Interviewer: The target is an RNase H type-1 domain-containing protein from Enterococcus: MLKVYVDAASKPQTPYGGIGIVLSEKEFYQQIALPIQGAFDNHELEFQAVLYALEECSKHHFQDKFINIYSDSKIVVQTLEKNYTRNEKFSKYLTLINEKLTTFQFVFFHWISDSQNKGADNLARQGLQKALKNRRK

The starting binder is a nanobody: EVQLVESGGGVVQPGRSLRLSCAASGFPLFDYQLHWVRQAPGKGLEWIGNIGPGGTAIYNPSLKSLVTISRDDSTNTLYLQMNSLRAEDTAIYYCAREGPFPGDKLYWGKGTLVTVSS

The predicted pose of the binder on its target:
């Protein structure tokens, strides 16, 4: 069973963010810190974190594993569990995530507290730092 | 030849406990990750938890205080103990086997129905 932890970070009033992903199983462990550039709010970045996590799972050929995705965003988890949202921004991410999910057998989404998600939070902040350092001066 | 057969479902009153069984054949339970999953009427699948070769169980955070997964390697049987049952626990309950490597075949049973009703 693969455990996946996701989180996002942003600097307010800037087009800079970061995504953190931890993939963990007994014999496999990967940490990912992604710099993100674009005018995304924090909720959009949280949805993107799920998309990037699913893409990474596809690269490792994990489509036939039980995959538990943990997020400290209630909006992301509730939207994915209900498979519905009235928010137009979230609807486009829901569509993209559902398209990715068609190749996976078992993917489940769980809410956890931010204190339980410190590893992914740290990676998201590292991603943000990378984005800020790489900006044009 | 790999088979998983769930049993122990039925009608149960709210607040009661129920233990489900999953009889495995064609493989030793000890070597695999074993999962319990359920599907309520009109809903998607919900992961309950798993138990691995080391005997450590991991649970869905929302169900952690209500369920216990165990196994008996001598009878090759997986168990799900459910406590304080509520109407929302009405579902078909499935057990499943996951292989240790990417691309290994998944096996799951036909399920057992639990109805929580007064």
């Amino acid at each position: 069973m693969l455990k996946v932890y996701v989180d996002a970070a942003s600097k307010p009033q800037t087009p800079y963010g970061g995504i953190g992903i931890v993939l963990s199983e007994k014999e496999f462990y990967q940490q990912i810190a992604l710099p993100i550039q674009g005018a995304f709010d924090n909720h959009e970045l949280e949805f993107q974190a799920v998309l990037y996590a699913l893409e990474e799972c596809s690269k490792h050929h994990f489509q036939d594993k039980f995959i538990n995705i943990y997020s400290d965003s209630k909006i992301v988890v509730q939207t994915l569990e209900k498979n519905y949202t009235r928010n137009e921004k979230f609807s486009k991410y829901l569509t993209l995530i559902n398209e990715k999910l068609t190749t996976f057998q078992f993917v489940f989404f769980h809410w956890i507290s931010d204190s339980q998600n410190k590893g992914a939070d740290n990676l998201a902040r590292q991603g943000l730092q990378k984005a800020l350092k790489n900006r044009r001066k | 030849e790999v088979q998983l057969v769930e049993s122990g479902g039925g009608v149960v009153q709210p607040g009661r406990s129920l233990r489900l069984s999953c009889a495995a054949s064609g493989f030793p339970l000890f070597d695999y990750q074993l999962h319990w999953v359920r599907q309520a009427p009109g809903k998607g699948l919900e992961w309950i938890g798993n138990i691995g070769p080391g005997g450590t169980a991991i649970y869905n955070p929302s169900l952690k205080s209500l369920v216990t997964i165990s196994r008996d390697d001598s009878t090759n049987t997986l168990y799900l103990q459910m406590n304080s049952l509520r109407a929302e626990d009405t579902a078909i309950y499935y057990c499943a086997r996951e292989g240790p490597f990417p691309g290994d075949k998944l096996y799951w049973g036909k399920g057992t129905l639990v109805t929580v009703s007064s």

How does it sit?

Designer: All structures and outcomes here are computed predictions, not measurements. Numbering runs sequentially along each chain, without an antibody scheme. The binder's framework residues Val37, Leu45, Trp47 and Trp108 cover a patch formed by target Phe66, Phe106 and Phe108. All three binding loops, the CDRs, meet target Met1, and CDR3 also reaches the target loop from His61 to Lys65.

Interviewer: Does E98D, in CDR3, outperform the starting design?

Designer: No, it is predicted to underperform badly. Binder Glu98 hydrogen-bonds to the target's Met1 backbone and lies against its Lys65 and Phe66. Aspartate is one carbon shorter and may not reach in this setting, but the mutant cannot be placed reliably.

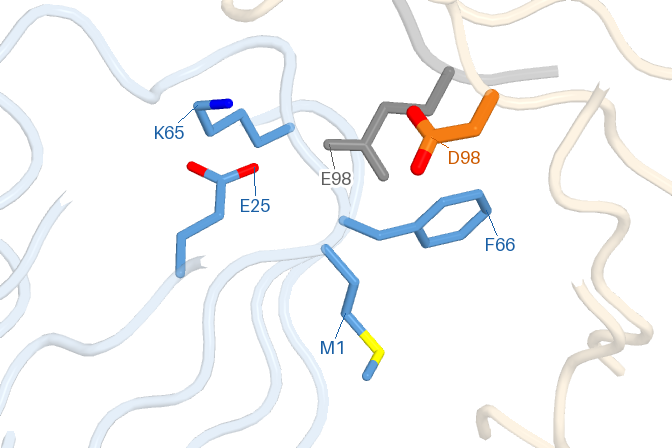
E98D near target Met1, Lys65 and Phe66, with the old side chain gray, the new one orange and target residues blue. Here and below, any dashes link polar atoms that lie close in one sampled model; the discussion ignores those that don't recur across predictions.

Interviewer: With E98D/L106P, both in CDR3, would the complex be more or less stable?

Designer: Far less stable, by prediction. Binder Leu106 rests against target Asp64, Phe66, Gln105 and Phe106. Proline is smaller and restricts the backbone, but without a dependable pose its effect is unclear.

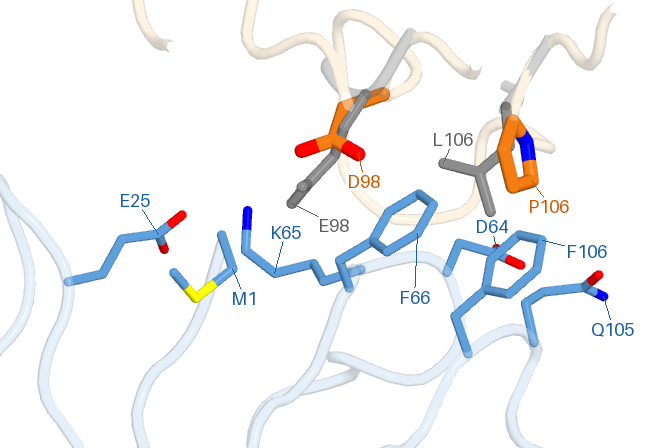
E98D/L106P overlaid on the earlier pose, near target Met1, Phe66 and Phe106.

Interviewer: Is N50L/A96L a weaker or stronger partner?

Designer: Much weaker, the prediction suggests. Asn50 in CDR2 meets target Met1, and Ala96 in CDR3 meets target Phe66. Leucines might crowd either spot, though no clear arrangement emerges.

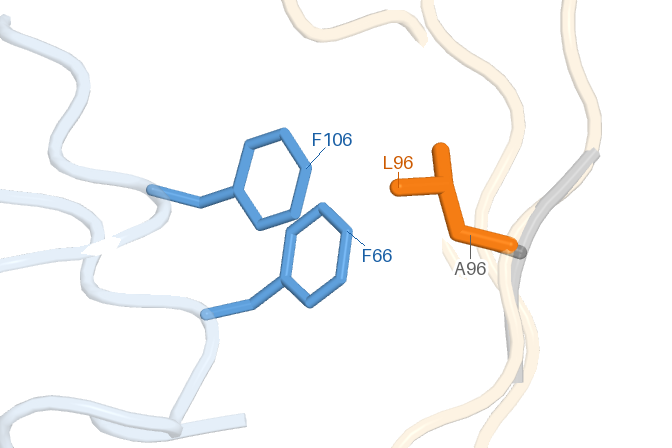
A96L overlaid on the earlier pose, near target Phe66 and Phe106.

Interviewer: Does L106Y outperform the current lead?

Designer: No, its predicted binding is far poorer, and its placement uncertain. An aromatic ring could suit the target's phenylalanines, but tyrosine may be too large for the space leucine fills.

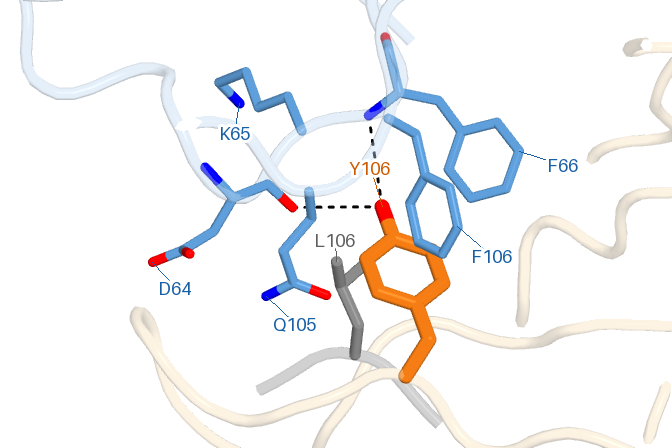
L106Y with target Asp64, Phe66 and Phe106.

Interviewer: Would L106W make the complex more or less stable?

Designer: Much less stable, as modelled. Tryptophan is bulkier still and also yields no settled pose, consistent with limited room beside target Phe66 and Phe106.

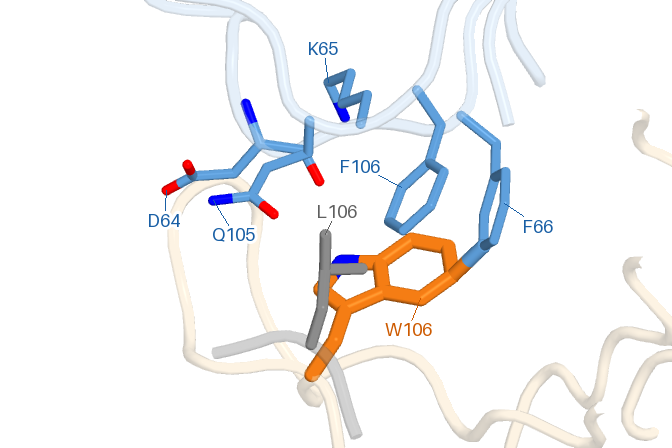
L106W with target Phe66, Gln105 and Phe106.

Interviewer: Is H35L/I58R/E98R/G103S, spanning all three CDRs, weaker or stronger?

Designer: Far weaker, by prediction. Binder His35, Ile58 and Glu98 all contact target Met1, while binder Gly103 grazes target His61 and Asp64. Two arginines near the target's lysines could be unfavorable, but with no reliable pose, no single mutation can be blamed.

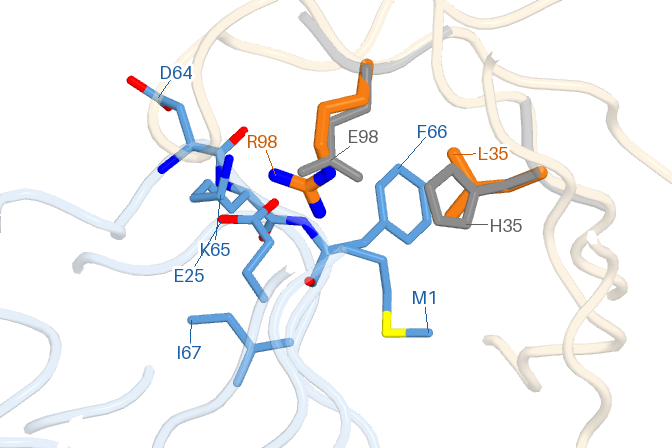
E98R and H35L overlaid on the earlier pose, near target Met1, Glu25 and Phe66.

Interviewer: Does N50W/P102Q outperform the current lead?

Designer: No, it is expected to fall far short. It puts a large ring beside target Met1 and removes a CDR3 proline that leans on target His61 and Phe62. Crowding or a looser loop could explain why it finds no definite position.

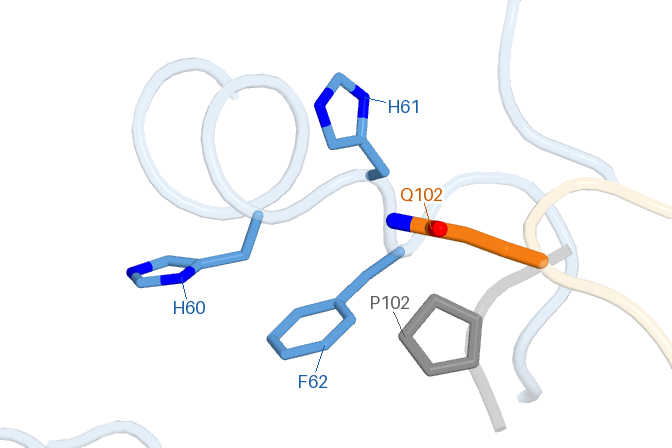
P102Q overlaid on the earlier pose, near target His61 and Phe62.

Interviewer: With P100D in CDR3, is the complex more or less stable?

Designer: Much less stable, as computed. Binder Pro100 only brushes target Lys65, and the aspartate makes no lasting contact, so contacts explain little. Proline may help shape the loop.

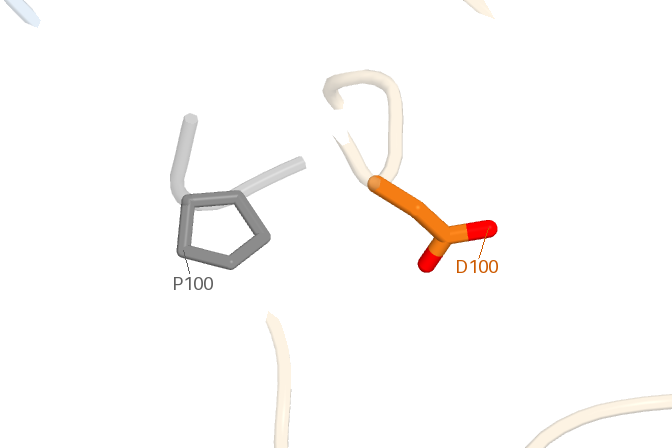
P100D, with the old binder overlaid on the new pose.

Interviewer: Is Q33P/N50H a weaker or stronger partner?

Designer: Far weaker in the prediction, with no trustworthy pose. Gln33 in CDR1 skims target Met1, which binder Asn50 also contacts. Proline could distort the backbone, or histidine could fit poorly.

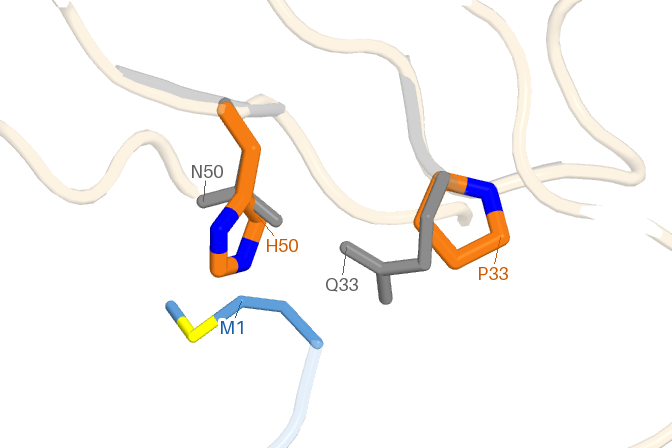
Q33P/N50H overlaid on the earlier pose, near target Met1.

Interviewer: Does H35W/P100Q outperform the current lead?

Designer: No, predicted binding drops sharply and the placement is unresolved. Tryptophan may overfill the space where binder His35 meets target Met1 and Phe66, but losing binder Pro100 could also matter.

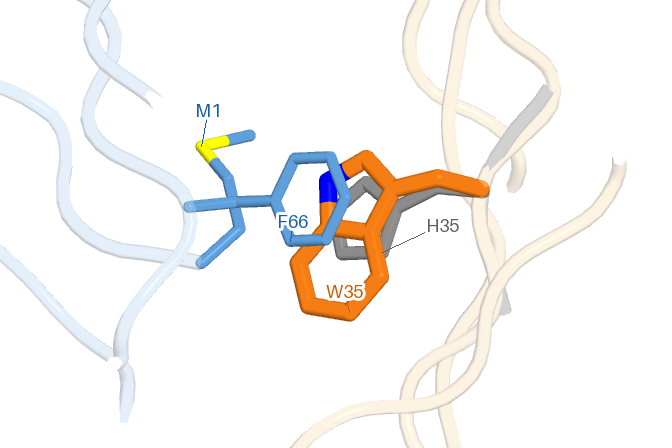
H35W overlaid on the earlier pose, near target Met1 and Phe66.

Interviewer: Would E98D/G103T/D104I/L106I make the complex more or less stable?

Designer: Far less stable, as modelled. Besides shortening binder Glu98, it puts three beta-branched residues into CDR3 near target Asp64. They might reshape the loop, though there is no dependable structure to check.

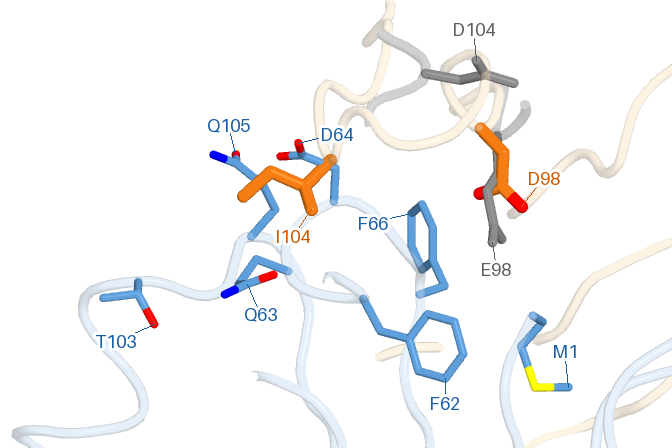
E98D and D104I overlaid on the earlier pose, near target Met1, Asp64 and Phe66.

Interviewer: Is N50L alone weaker or stronger?

Designer: Much weaker, by prediction. Leucine still meets target Met1, and binder Gln33 gains a hydrogen bond to that residue's backbone, while binder Pro61 loses target Tyr70. These shifts hardly explain so large a drop. The starting design remains the current lead.

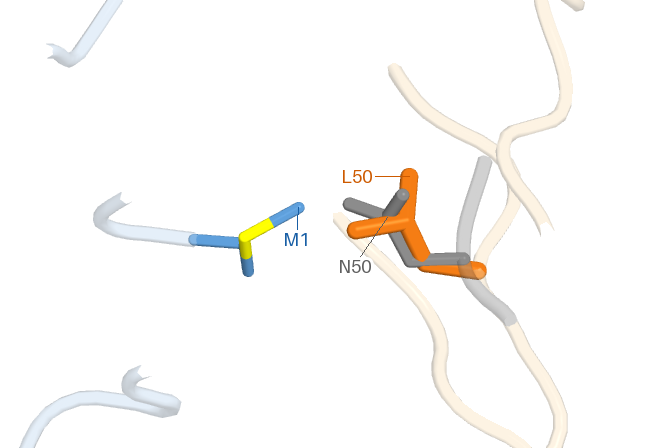
N50L with target Met1.

Interviewer: Does D31E/G54D/T56D/L106P outperform it?

Designer: Yes, it is predicted to, and becomes the current lead. Glu31 in CDR1 and Asp54 and Asp56 in CDR2 make no persistent contacts. Binder Pro106 keeps target Phe66 and Phe106 but leaves target Gln105 and Asp64, the latter now forming a salt bridge with binder Lys105. Binder Glu98 gains packing against target Met1, while binder Val37 and Trp47 lose target Phe66. Proline may reposition CDR3, but the gain belongs to all four mutations together.

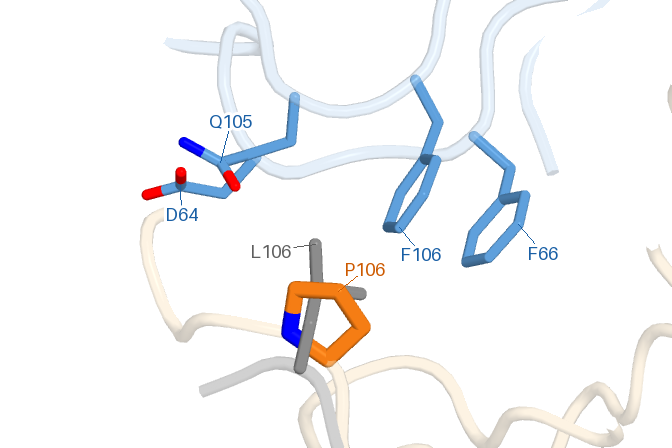
L106P with target Asp64, Phe66, Gln105 and Phe106.

Interviewer: If N50D/K105V goes into that lead, is the complex more or less stable?

Designer: Far less stable, as computed, with no clear pose. Valine cannot keep the salt bridge to target Asp64, and aspartate adds a charge beside target Met1. Either could contribute.

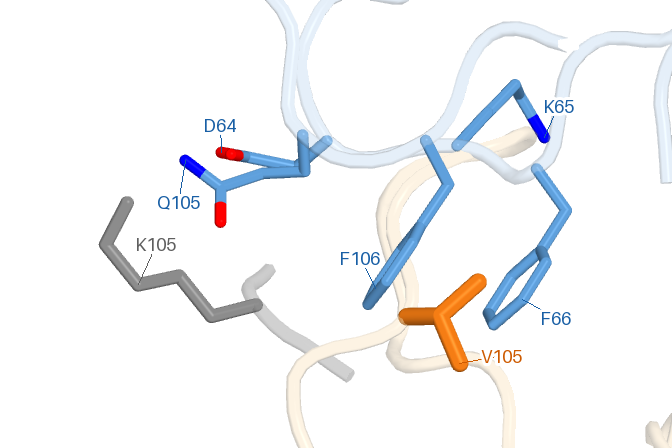
K105V overlaid on the earlier pose, near target Asp64 and Lys65.

Interviewer: Is I58D, in CDR2, a weaker or stronger partner?

Designer: Stronger, the prediction suggests, so it is carried forward. Aspartate keeps isoleucine's contact with target Met1 and adds a salt bridge to target Lys3. That charge pairing probably explains the gain.

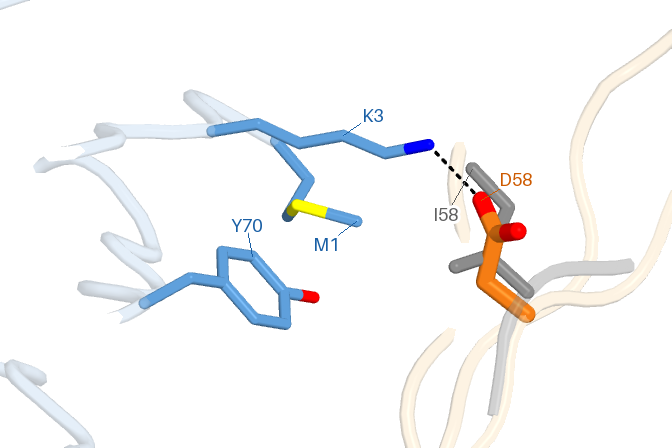
I58D with target Met1, Lys3 and Tyr70.

Interviewer: Does N50D alone outperform the current lead?

Designer: No, they are predicted to perform alike, so binder Asn50 stays. Aspartate sits more firmly against target Met1, and binder Val37 picks up target Phe108, without clear benefit. This points to K105V as the trouble in the earlier pair, although the lead has since changed.

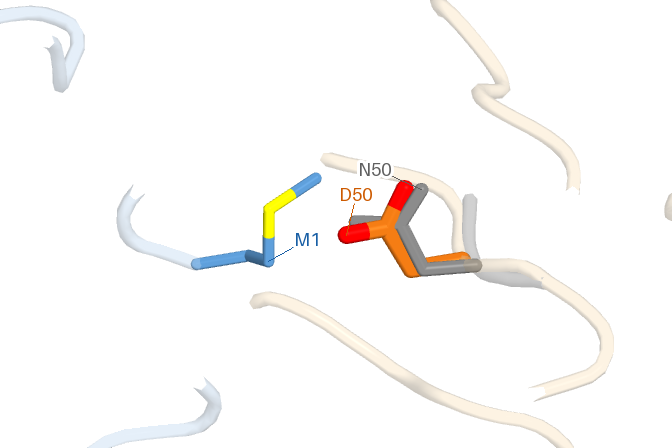
N50D with target Met1.

Interviewer: Would Q33D/G99P make the complex more or less stable?

Designer: More stable, as modelled, and both mutations join the current lead. Binder residue 33 trades a glancing contact with target Met1 for a place near the like-charged target Glu25, hardly an obvious benefit. Pro99 in CDR3 just grazes target Asp64, where glycine has no regular contact. However, binder Asn50 settles against target Met1, and binder Glu98 gains a hydrogen bond to the target's Phe66 backbone. Proline may steady the loop, but neither mutation is tried alone.

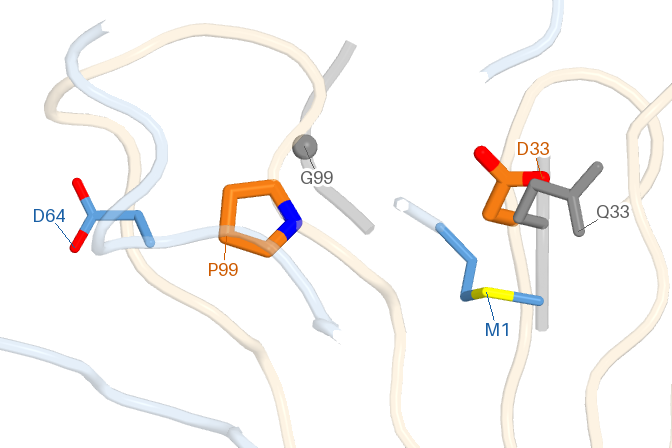
Q33D/G99P with target Met1 and Asp64.

Interviewer: On this lead, is E98D a weaker or stronger partner?

Designer: Apparently neither, by prediction, so binder Glu98 stays. Aspartate keeps both backbone hydrogen bonds and adds a salt bridge to target Lys65. Binder Pro99 gains packing and a backbone hydrogen bond with that lysine, and binder Pro102 meets target His61. Against this, the current lead's salt bridge from binder Asp54 to target Lys26 is lost. The mutation so costly in the starting design is tolerated here, perhaps because CDR3 sits differently.

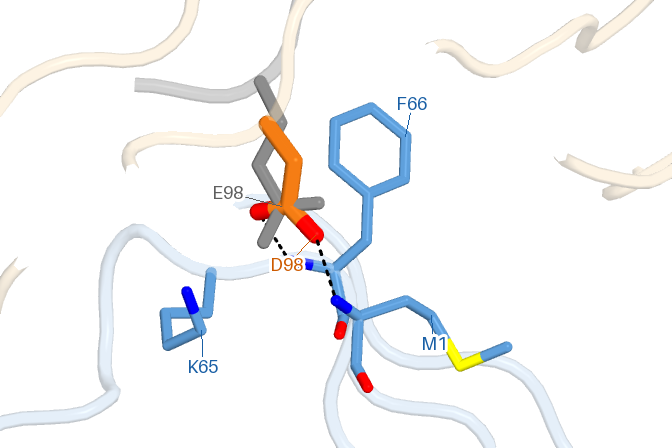
E98D with target Met1, Lys65 and Phe66.

Interviewer: Which design comes out best overall?

Designer: The one carrying D31E/Q33D/G54D/T56D/I58D/G99P/L106P, predicted to bind far better than the start, with a confidently modelled interface: EVQLVESGGGVVQPGRSLRLSCAASGFPLFEYDLHWVRQAPGKGLEWIGNIGPDGDADYNPSLKSLVTISRDDSTNTLYLQMNSLRAEDTAIYYCAREPPFPGDKPYWGKGTLVTVSS

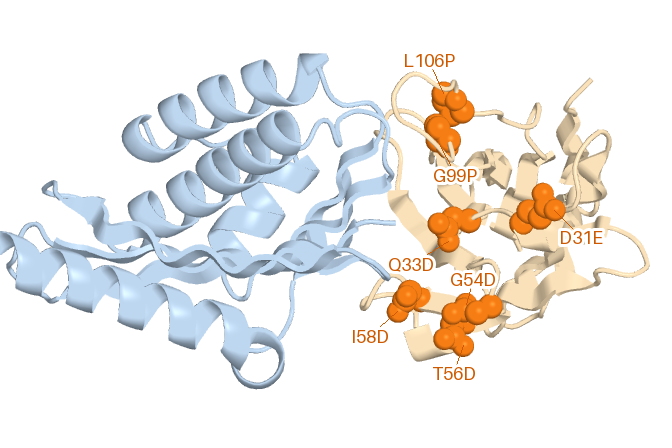
The final complex, with the target pale blue, the binder pale orange and side chains that differ from the start as orange spheres.

Interviewer: What does this target want from a binder?

Designer: The predictions favor a hydrophobic core with acidic residues around it. Binder Val37 and Trp47 cover target Phe108, binder Pro106 and Trp108 cover target Phe106, and binder His35 meets target Met1 and Phe66. Binder Asn60 and Pro61 extend the interface to target His110.

They also favor an acidic side chain at binder position 98 that reaches the target's Met1 and Phe66 backbone, with glutamate the safer choice across backgrounds. Binder Asp58 and Asp54 pair with target Lys3 and Lys26 respectively, and Asp58 has the clearest individual support. Prolines at binder positions 99 and 106 appear in improved mutants, though only alongside other mutations.

On the binder, the predictions argue for a small polar residue at 50 and against leucine there, large aromatics at 106, and aspartate in place of Pro100. Keeping its Lys105 also looks prudent, although that salt bridge is not among the final design's main contacts.